Changing an antibody Fv against ribosomal protein bS6

The target is small ribosomal subunit protein bS6 from a Patescibacteria bacterium: MDTVQRNYELTYILPGSLTDSEVAQLKTQVEQILKKFSAQVLKNEDWGRRPLAYTIVHEGKKQNDGVYTHVVFALEPSKAPALEREVYLSNVVMRHLLVVAEEVEEEVTPEA

The starting Fv, numbered sequentially along each chain (H: for heavy, L: for light, no prefix for the target), is: VH: EVQLVESGGGLVQPGKSLKLSCEASGFLFKFSPMHWVRQAPGRGLESVAYISISGATKKYADAVKGRFTVSRDNAKNLLFLQMNILKSEDTAMYYCARILQSDDYWGQGTMVTVSS VL: DIQMTQSPSSLPASLGDRVTINCQASQDLEFGYNWYQQKPGKAPKLLIYYGDLLDDGVPSRFSGSGSGRDSSFTISSLESEDIGSYYCQQIDRYFITFGPGTKLEIK

Predicted structure:
């Protein structure tokens, strides 16, 4: 029998002070983390650069805006805590939320 | 390709200072937390210092607190270790490393010998 | 700081043997243990991350297990290229700490 996988949603916020080029580089770095854990990306959406509900101090710098990204992926559930820790320890993401998702069965091209 | 190249090691007398450098290439250095790890001859690995991506957070081994300072220049892709008040027990190969728990890059090290 | 210990400090073994190295932490670890191999004159190489996940290209004869205060690292059938030193590492803190190492030798 194949290993049981579950769908997850990861929403993460990068510092709004980053350039578009730096944001693209860091999104690639997060995708490499997902790949390392054998996550199968189903959907990857840029939710855009927008004001934060409150100021976040990240790495000694005040951030009033964030770049939001939303990823849906399939992953073996035993790997989810480790994946979330790795995202946290990378030191580049200001905030993240990882939750179980159950509705996506096919890959959908991310909306620009 | 990822490269980490340490330099600045050598023979120094106890009580003197030495500054190590590490030049990074092939990865996003300014977005990578960095480490210094040392290994005394014939001995195990000992973590020396940690520095966050901006340098806002720095952590040190107890044995070097107050004597060593880690720093970085993200514009030049350089990591530094300032070693003051050197002791014979600081004699070791010093590695520059980027360690993320699922992935790591290590240099080949620079040797520091503290001897009178 | 989290203190790490390893046993044995030196391990002579024969080709084909099952080899186990133990590691203990001074407190419960939430995220488990990494394991490194170091060949003489070389930088350490990551083998196992987050307790039991194999790094890319690492042979399946290597495995890790355990959580909390204790971890073990196993080579199911020792091969000559496996000679070297092995280190456990805690991953619960930004400031990492290593075990003192285990030297694996062919007897």
């Amino acid at each position: 029998m194949d290993t049981v996988q579950r769908n997850y949603e990861l929403t993460y916020i990068l510092p709004g002070s980053l350039t578009d080029s730096e944001v693209a580089q860091l999104k690639t770095q997060v995708e490499q983390i997902l790949k390392k854990f054998s996550a199968q990306v189903l959907k990857n959406e840029d939710w855009g650069r927008r004001p934060l509900a409150y100021t976040i101090v990240h790495e000694g710098k005040k951030q009033n805006d964030g770049v939001y990204t939303h990823v849906v992926f399939a992953l073996e559930p035993s790997k989810a805590p480790a994946l979330e820790r790795e995202v946290y320890l990378s030191n580049v993401v200001m905030r993240h939320l990882l939750v179980v998702a159950e509705e996506v069965e096919e890959e959908v091209t991310p909306e620009a | 390709e990822v490269q980490l190249v340490e330099s600045g090691g050598g023979l120094v007398q106890p009580g003197k200072s030495l500054k190590l450098s590490c030049e990074a290439s092939g990865f996003l250095f300014k977005f990578s937390p960095m480490h210094w790890v040392r290994q005394a001859p014939g001995r195990g690995l000992e973590s020396v210092a940690y520095i966050s991506i901006s340098g806002a957070t720095k952590k040190y081994a107890d044995a070097v607190k107050g004597r060593f300072t880690v720093s970085r220049d993200n514009a030049k892709n350089l990591l530094f270790l300032q070693m003051n008040i050197l002791k014979s027990e600081d004699t070791a190969m010093y590695y520059c490393a980027r360690i993320l728990q699922s992935d790591d890059y290590w240099g080949q090290g620079t040797m520091v010998t503290v001897s009178s | 700081d989290i203190q790490m210990t390893q046993s044995p400090s030196s391990l002579p073994a024969s080709l084909g043997d099952r080899v186990t190295i133990n590691c203990q932490a001074s407190q419960d670890l939430e995220f488990g243990y990494n394991w490194y191999q170091q060949k003489p004159g070389k930088a350490p190489k990551l083998l196992i991350y987050y307790g039991d996940l194999l790094d890319d290209g690492v042979p399946s004869r290597f495995s890790g297990s355990g959580s909390g205060r204790d971890s073990s690292f196993t080579i199911s059938s020792l091969e000559s290229e496996d000679i070297g030193s092995y280190y456990c590492q805690q991953i619960d803190r930004y400031f990492i700490t290593f075990g003192p190492g285990t030297k694996l030798e062919i007897k």

Every structure and binding outcome described here comes from computation, and none from experiment.

1. The first variant is H:S54P/H:S102N. H:S54 hydrogen-bonds to E59 through both backbone and side chain, while H:S102 bonds to K36 and E86 and rests against F37. The variant ranks far worse and is discarded. No reliable bound arrangement emerges. Proline lacks both a hydroxyl and a backbone NH, which could disrupt the hold on E59, but the larger asparagine may also be responsible.

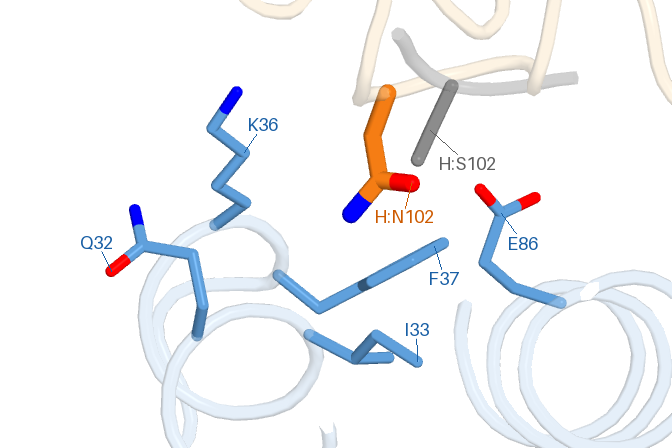
H:S102N is shown near K36, F37 and E86, with the old side chain gray, the new one orange and target residues blue. Each close-up shows one of several predicted models, with close polar atoms joined by dashes; the text goes by what most predictions agree on, which may be fewer bonds.

2. In L:Y50L/L:D55E, the original tyrosine lies against F37, A82 and R85 and hydrogen-bonds to E86, and the aspartate forms a salt bridge with K36. The modelled interaction gets weaker, so the starting design remains the parent sequence. Glutamate keeps the bridge, but leucine touches only F37, which L:Y49 and L:L53 no longer reach. The thinner packing around this residue may contribute.

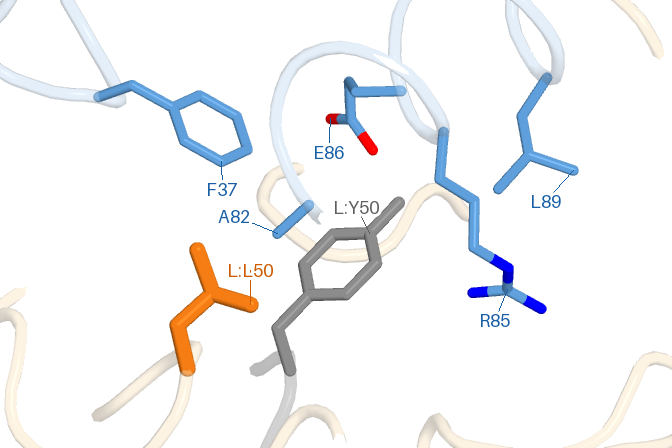
L:Y50L is shown with F37, A82, R85 and E86.

3. H:Q101I/L:F31S replaces a glutamine that touches L89 and a phenylalanine that leans on R85. The pair is predicted to boost binding and enters the parent sequence. Isoleucine spreads across R85, E86 and L89, with a backbone hydrogen bond to E86, while serine hydrogen-bonds to R85. Fuller coverage of this helix is a plausible reason, although neither change is tested alone.

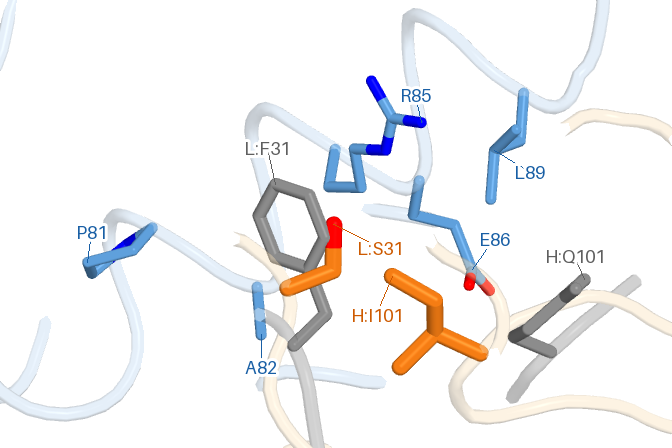
H:Q101I/L:F31S appears beside R85, E86 and L89.

4. H:L28I alters a CDR-H1 leucine that rests on Q25. The change is predicted to be harmless but offers no clear gain, and is not kept. Isoleucine meets Q25 too, suggesting that either branched shape serves. Elsewhere, H:I53 loses contact with V92.

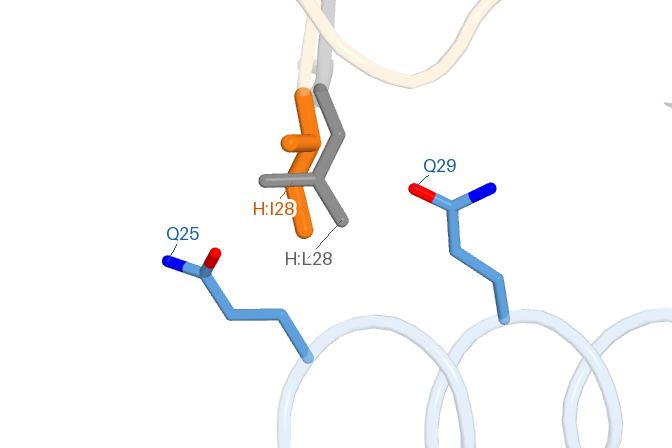
H:L28I is drawn with Q25 and Q29.

5. H:I53L changes a CDR-H2 isoleucine that fits against E59, N91 and V92 and bonds to N91 through its backbone. This is expected to reduce affinity, so isoleucine stays. Leucine retains the E59 and N91 contacts but misses V92. Branching probably affects the fit here, though variant 4 loses the same contact without penalty, so that loss is an incomplete explanation.

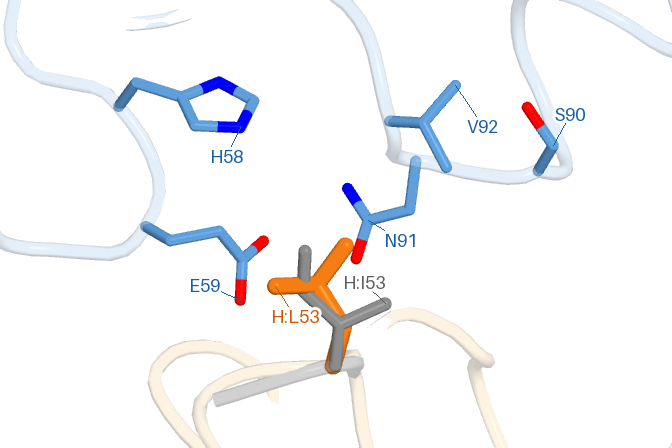
H:I53L is shown among E59, N91 and V92.

6. L:L53F puts an aromatic ring in CDR-L2, where leucine now touches only K79. The modelled interaction gets stronger, and the change is carried forward. Phenylalanine spans F37 and K79, and its broad face likely covers the target's ring and the lysine's hydrocarbon stem better. Elsewhere, L:D56 pairs with K36 and L:Y94 bonds to Y88, while hydrogen bonds to Q29 and R85 disappear.

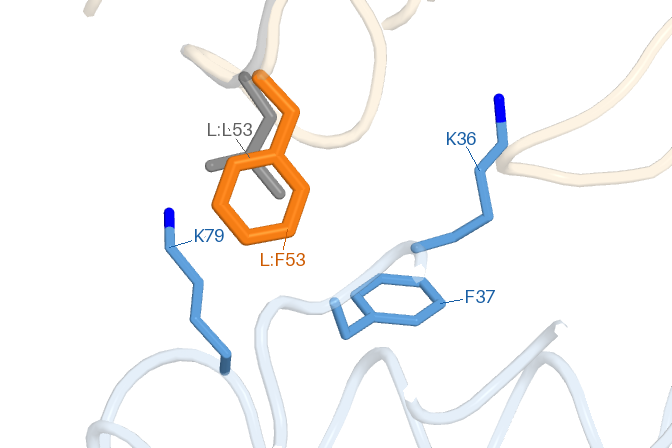
L:L53F is shown near K36, F37 and K79, with the old binder overlaid on the new pose.

7. Next comes H:F31A/H:Y50F/L:Y50D/L:D56L. H:F31 nestles among L18, E22, L26 and V92, H:Y50 grazes N91, L:Y50 contacts K79 and A82, and L:D56 pairs with K36. The set is predicted to diminish binding and is dropped. L:D50 gains a salt bridge to K79, but alanine only skims the largely hydrophobic patch, and H:F50 and L:L56 make no lasting contact. Vacating that patch is a likely cost.

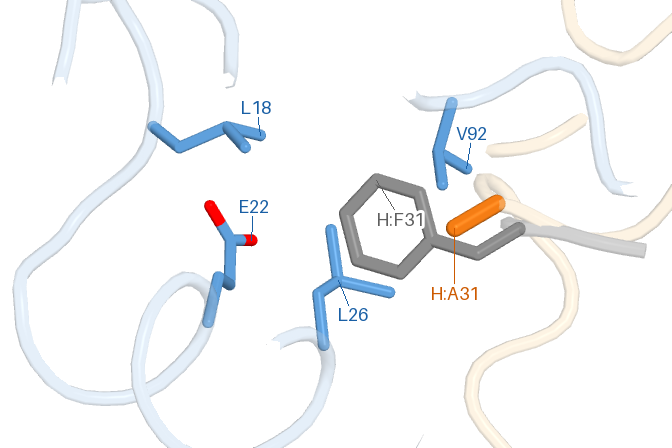
H:F31A appears with L18, E22, L26 and V92.

8. L:E30G removes a CDR-L1 side chain that has no stable contact with the target. The variant ranks about the same, leaving the parent sequence unchanged. Glycine makes no lasting contact either. A new salt bridge from L:D92 to R85 may be offset by L:R93 nearing that same positive charge and by lost contacts with Y88 and L89.

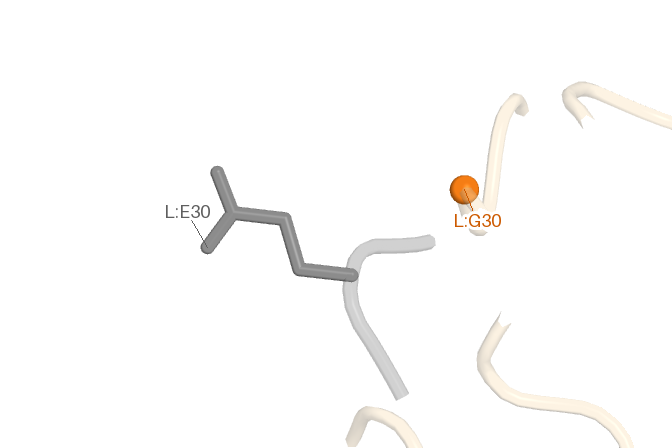
L:E30G is shown with the old binder overlaid on the new pose and no target residue close enough to draw.

9. In H:P33S/H:S52D/L:I91V/L:Y94H, the original proline touches S90 and N91, the serine hydrogen-bonds to E59, the isoleucine meets L89, and the tyrosine contacts Y88 and L89. The modelled interaction gets much weaker, and nothing is kept. H:S33 bonds to N91 and the light-chain packing survives, but H:D52 places a negative charge beside E59. Repulsion is a likely culprit, perhaps compounded by lost packing on V92.

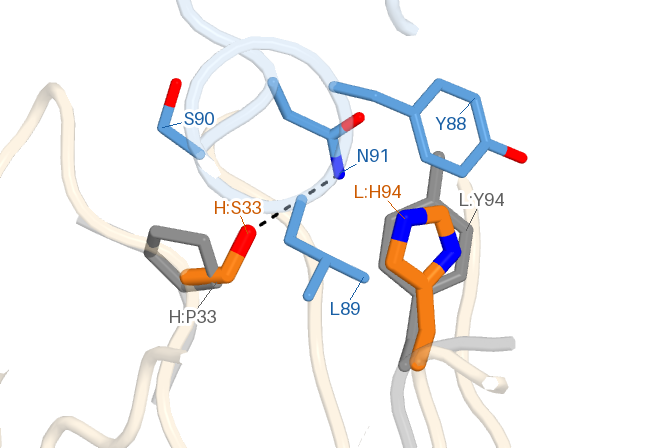
L:Y94H and H:P33S are drawn with Y88, L89, S90 and N91.

10. H:P33N/H:I53Y replaces the proline next to S90 and N91 and the isoleucine against E59, N91 and V92. Predicted binding is essentially unchanged, so the parent sequence stands. Asparagine hydrogen-bonds to the backbone of L89 and S90, and tyrosine keeps the packing while bonding to H58. These gains may be cancelled by the loss of backbone hydrogen bonds between H:S54 and E59.

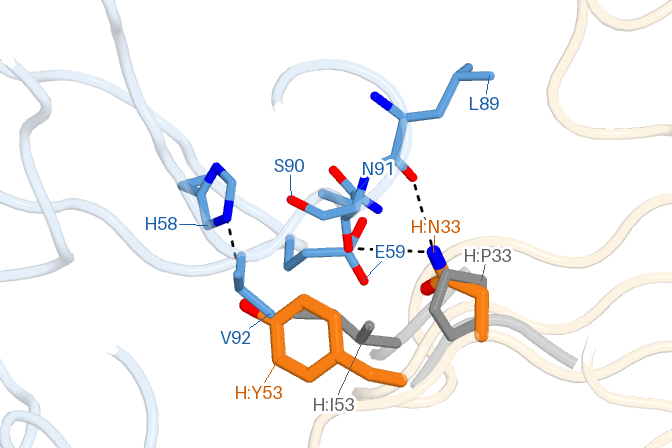
H:P33N/H:I53Y is shown with H58, E59 and the stretch from L89 to V92.

11. L:Y94F deletes the hydroxyl from a CDR-L3 tyrosine that hydrogen-bonds to Y88 and lies against Y88 and L89. Expected affinity hardly moves, and tyrosine is retained. Phenylalanine preserves the packing, which suggests that the bond to Y88 adds little.

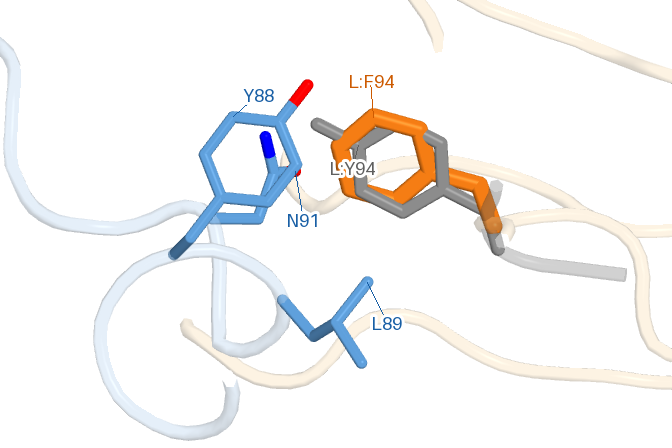
L:Y94F appears beside Y88, L89 and N91.

12. L:D55F replaces an aspartate that is salt-bridged to K36. It ranks level with the parent sequence and is not adopted. The ring only brushes K36, while H:I101 and L:Y50 gain contact with F37. Either that packing compensates or the bridge is worth little, as is common where water competes for charges.

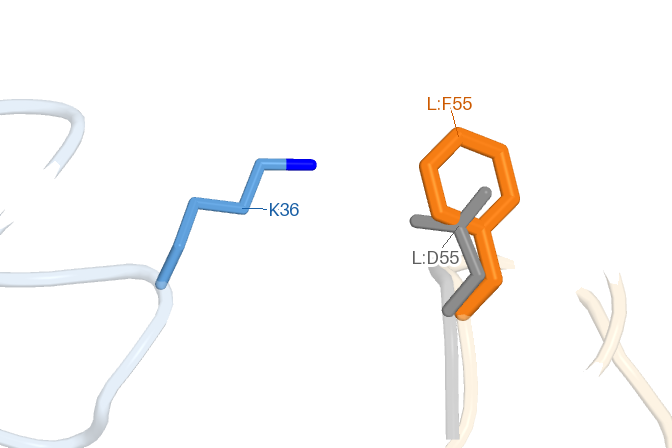
L:D55F is drawn with K36.

13. H:S54H/H:L100H/L:D55Y/L:I91F changes the serine bonded to E59, a leucine on E86 and L89, the aspartate paired with K36 and an isoleucine on L89. The combination is predicted to be very harmful and is rejected. H:H54 keeps its own backbone bond to E59 but loses the other hydrogen bonds. H:H100 bonds to E86 and leaves L89, L:Y55 grazes K36, and L:F91 still meets L89. A looser grip on E59 may matter, as may the added bulk.

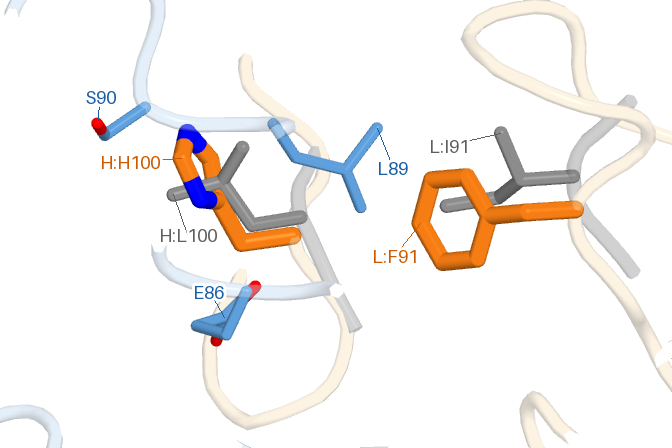
H:L100H and L:I91F are shown near E86, L89 and S90.

14. L:R93Y exchanges an arginine that only brushes R85. The modelled interaction stays about as strong, and the parent sequence is unaltered. Tyrosine makes glancing contact with R85 and L89, and the L:D92 backbone bonds to R85. The position seems too peripheral to have much influence.

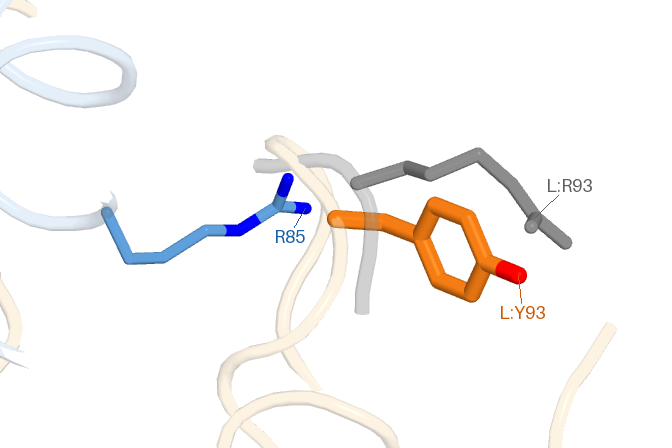
L:R93Y appears with R85.

15. H:P33N/H:S54T/L:Y50V/L:D55E alters the proline on S90 and N91, the serine bonded to E59, the tyrosine on K79 and A82, and the aspartate paired with K36. This variant is expected to enhance affinity and becomes the parent sequence. Asparagine bonds to N91 and the backbone of L89 and S90, while H:Y50 and L:Y94 also bond to N91. Valine sits against F37 and A82, with a backbone bond to K79, and threonine and glutamate preserve their predecessors' contacts. Unlike variant 10, this one adds bonds around N91 while keeping those to E59, which may explain the gain, though no single change can be credited.

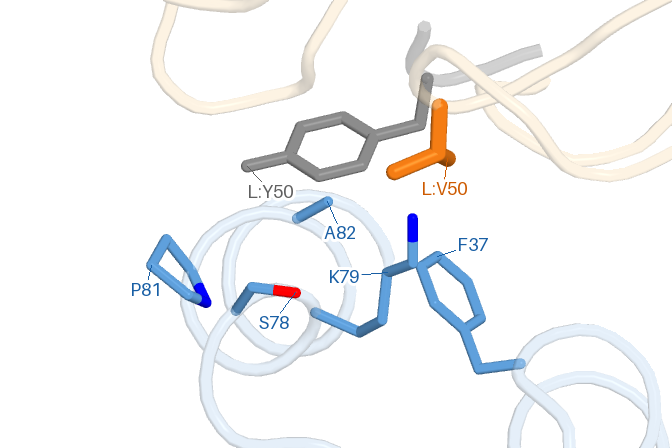
L:Y50V is shown among F37, K79 and A82.

16. H:F31R puts a charged side chain where phenylalanine contacts L18, E22, L26 and V92. It ranks worse, so phenylalanine stays. Arginine hydrogen-bonds to the backbone of N91 and V92 but packs only against L26, and H:Y50 and L:Y94 lose their bonds to N91. The new polar contacts apparently cannot replace a ring that fills this patch.

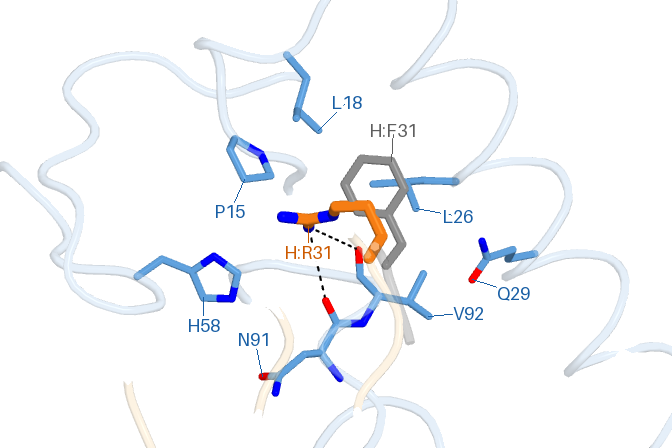
H:F31R is drawn with L18, L26, N91 and V92.

17. H:K30Q/L:Y49H/L:D52F/L:Y94I replaces a lysine paired with E22, a tyrosine bonded to the K36 backbone, an aspartate paired with K79 and a tyrosine on L89 and N91. It is predicted to diminish binding sharply and is discarded. L:F52 lies against S78, K79 and A82, but glutamine has no stable partner, histidine only grazes A82 and isoleucine scarcely reaches L89. The combined loss of salt bridges and tyrosine contacts probably outweighs the new packing.

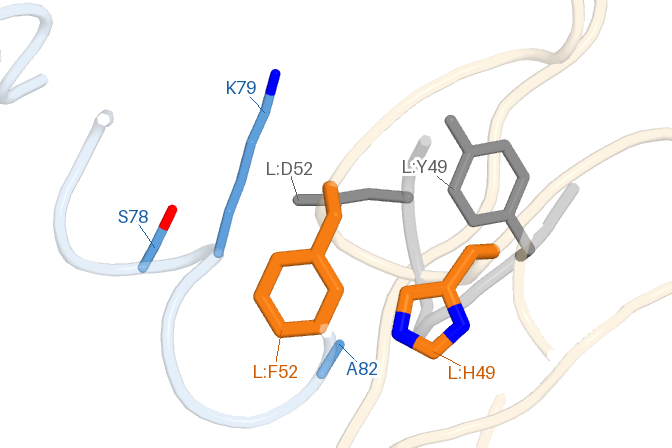
L:D52F and L:Y49H are shown near S78, K79 and A82, with the old binder overlaid on the new pose.

The best design overall is variant 15, which ranks far better than the start and has a confidently predicted interface. It carries H:P33N/H:S54T/H:Q101I/L:F31S/L:Y50V/L:L53F/L:D55E, and its sequence is: VH: EVQLVESGGGLVQPGKSLKLSCEASGFLFKFSNMHWVRQAPGRGLESVAYISITGATKKYADAVKGRFTVSRDNAKNLLFLQMNILKSEDTAMYYCARILISDDYWGQGTMVTVSS VL: DIQMTQSPSSLPASLGDRVTINCQASQDLESGYNWYQQKPGKAPKLLIYVGDFLEDGVPSRFSGSGSGRDSSFTISSLESEDIGSYYCQQIDRYFITFGPGTKLEIK

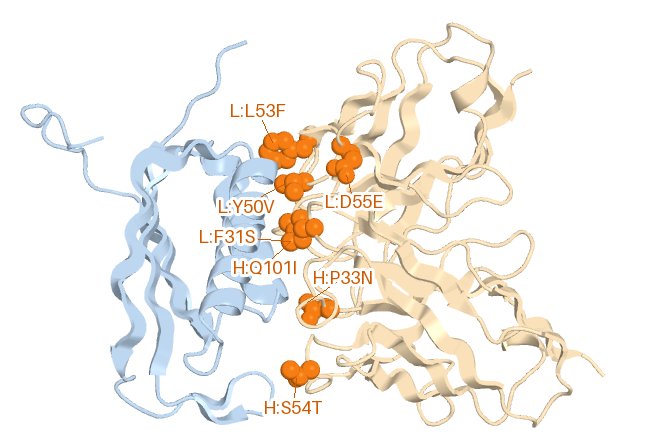
The whole final complex is shown with the target pale blue, the binder pale orange and side chains that differ from the start as orange spheres.

Against this target, the predictions favor well-fitted nonpolar side chains supported by hydrogen bonds. The clearest evidence comes from single changes: phenylalanine at H:31 for the L18, L26 and V92 patch, isoleucine over leucine at H:53, and phenylalanine at L:53 across F37 and K79. Combined changes suggest isoleucine at H:101 against R85 and E86, a compact valine at L:50, asparagine at H:33 for the L89 to N91 stretch, and small hydroxyl-bearing residues at H:52 and H:54 for E59.

The predictions disfavor arginine at H:31 and, less certainly, alanine there, an acid beside E59, and proline or histidine at H:54. They also favor keeping H:S102, the tyrosine at L:49, a large aromatic ring at L:94 and the salt bridges to E22 and K79, although these are only ever lost alongside other changes. H:28, L:30, L:55 and L:93 tolerate the single changes tried, with no clear predicted gain.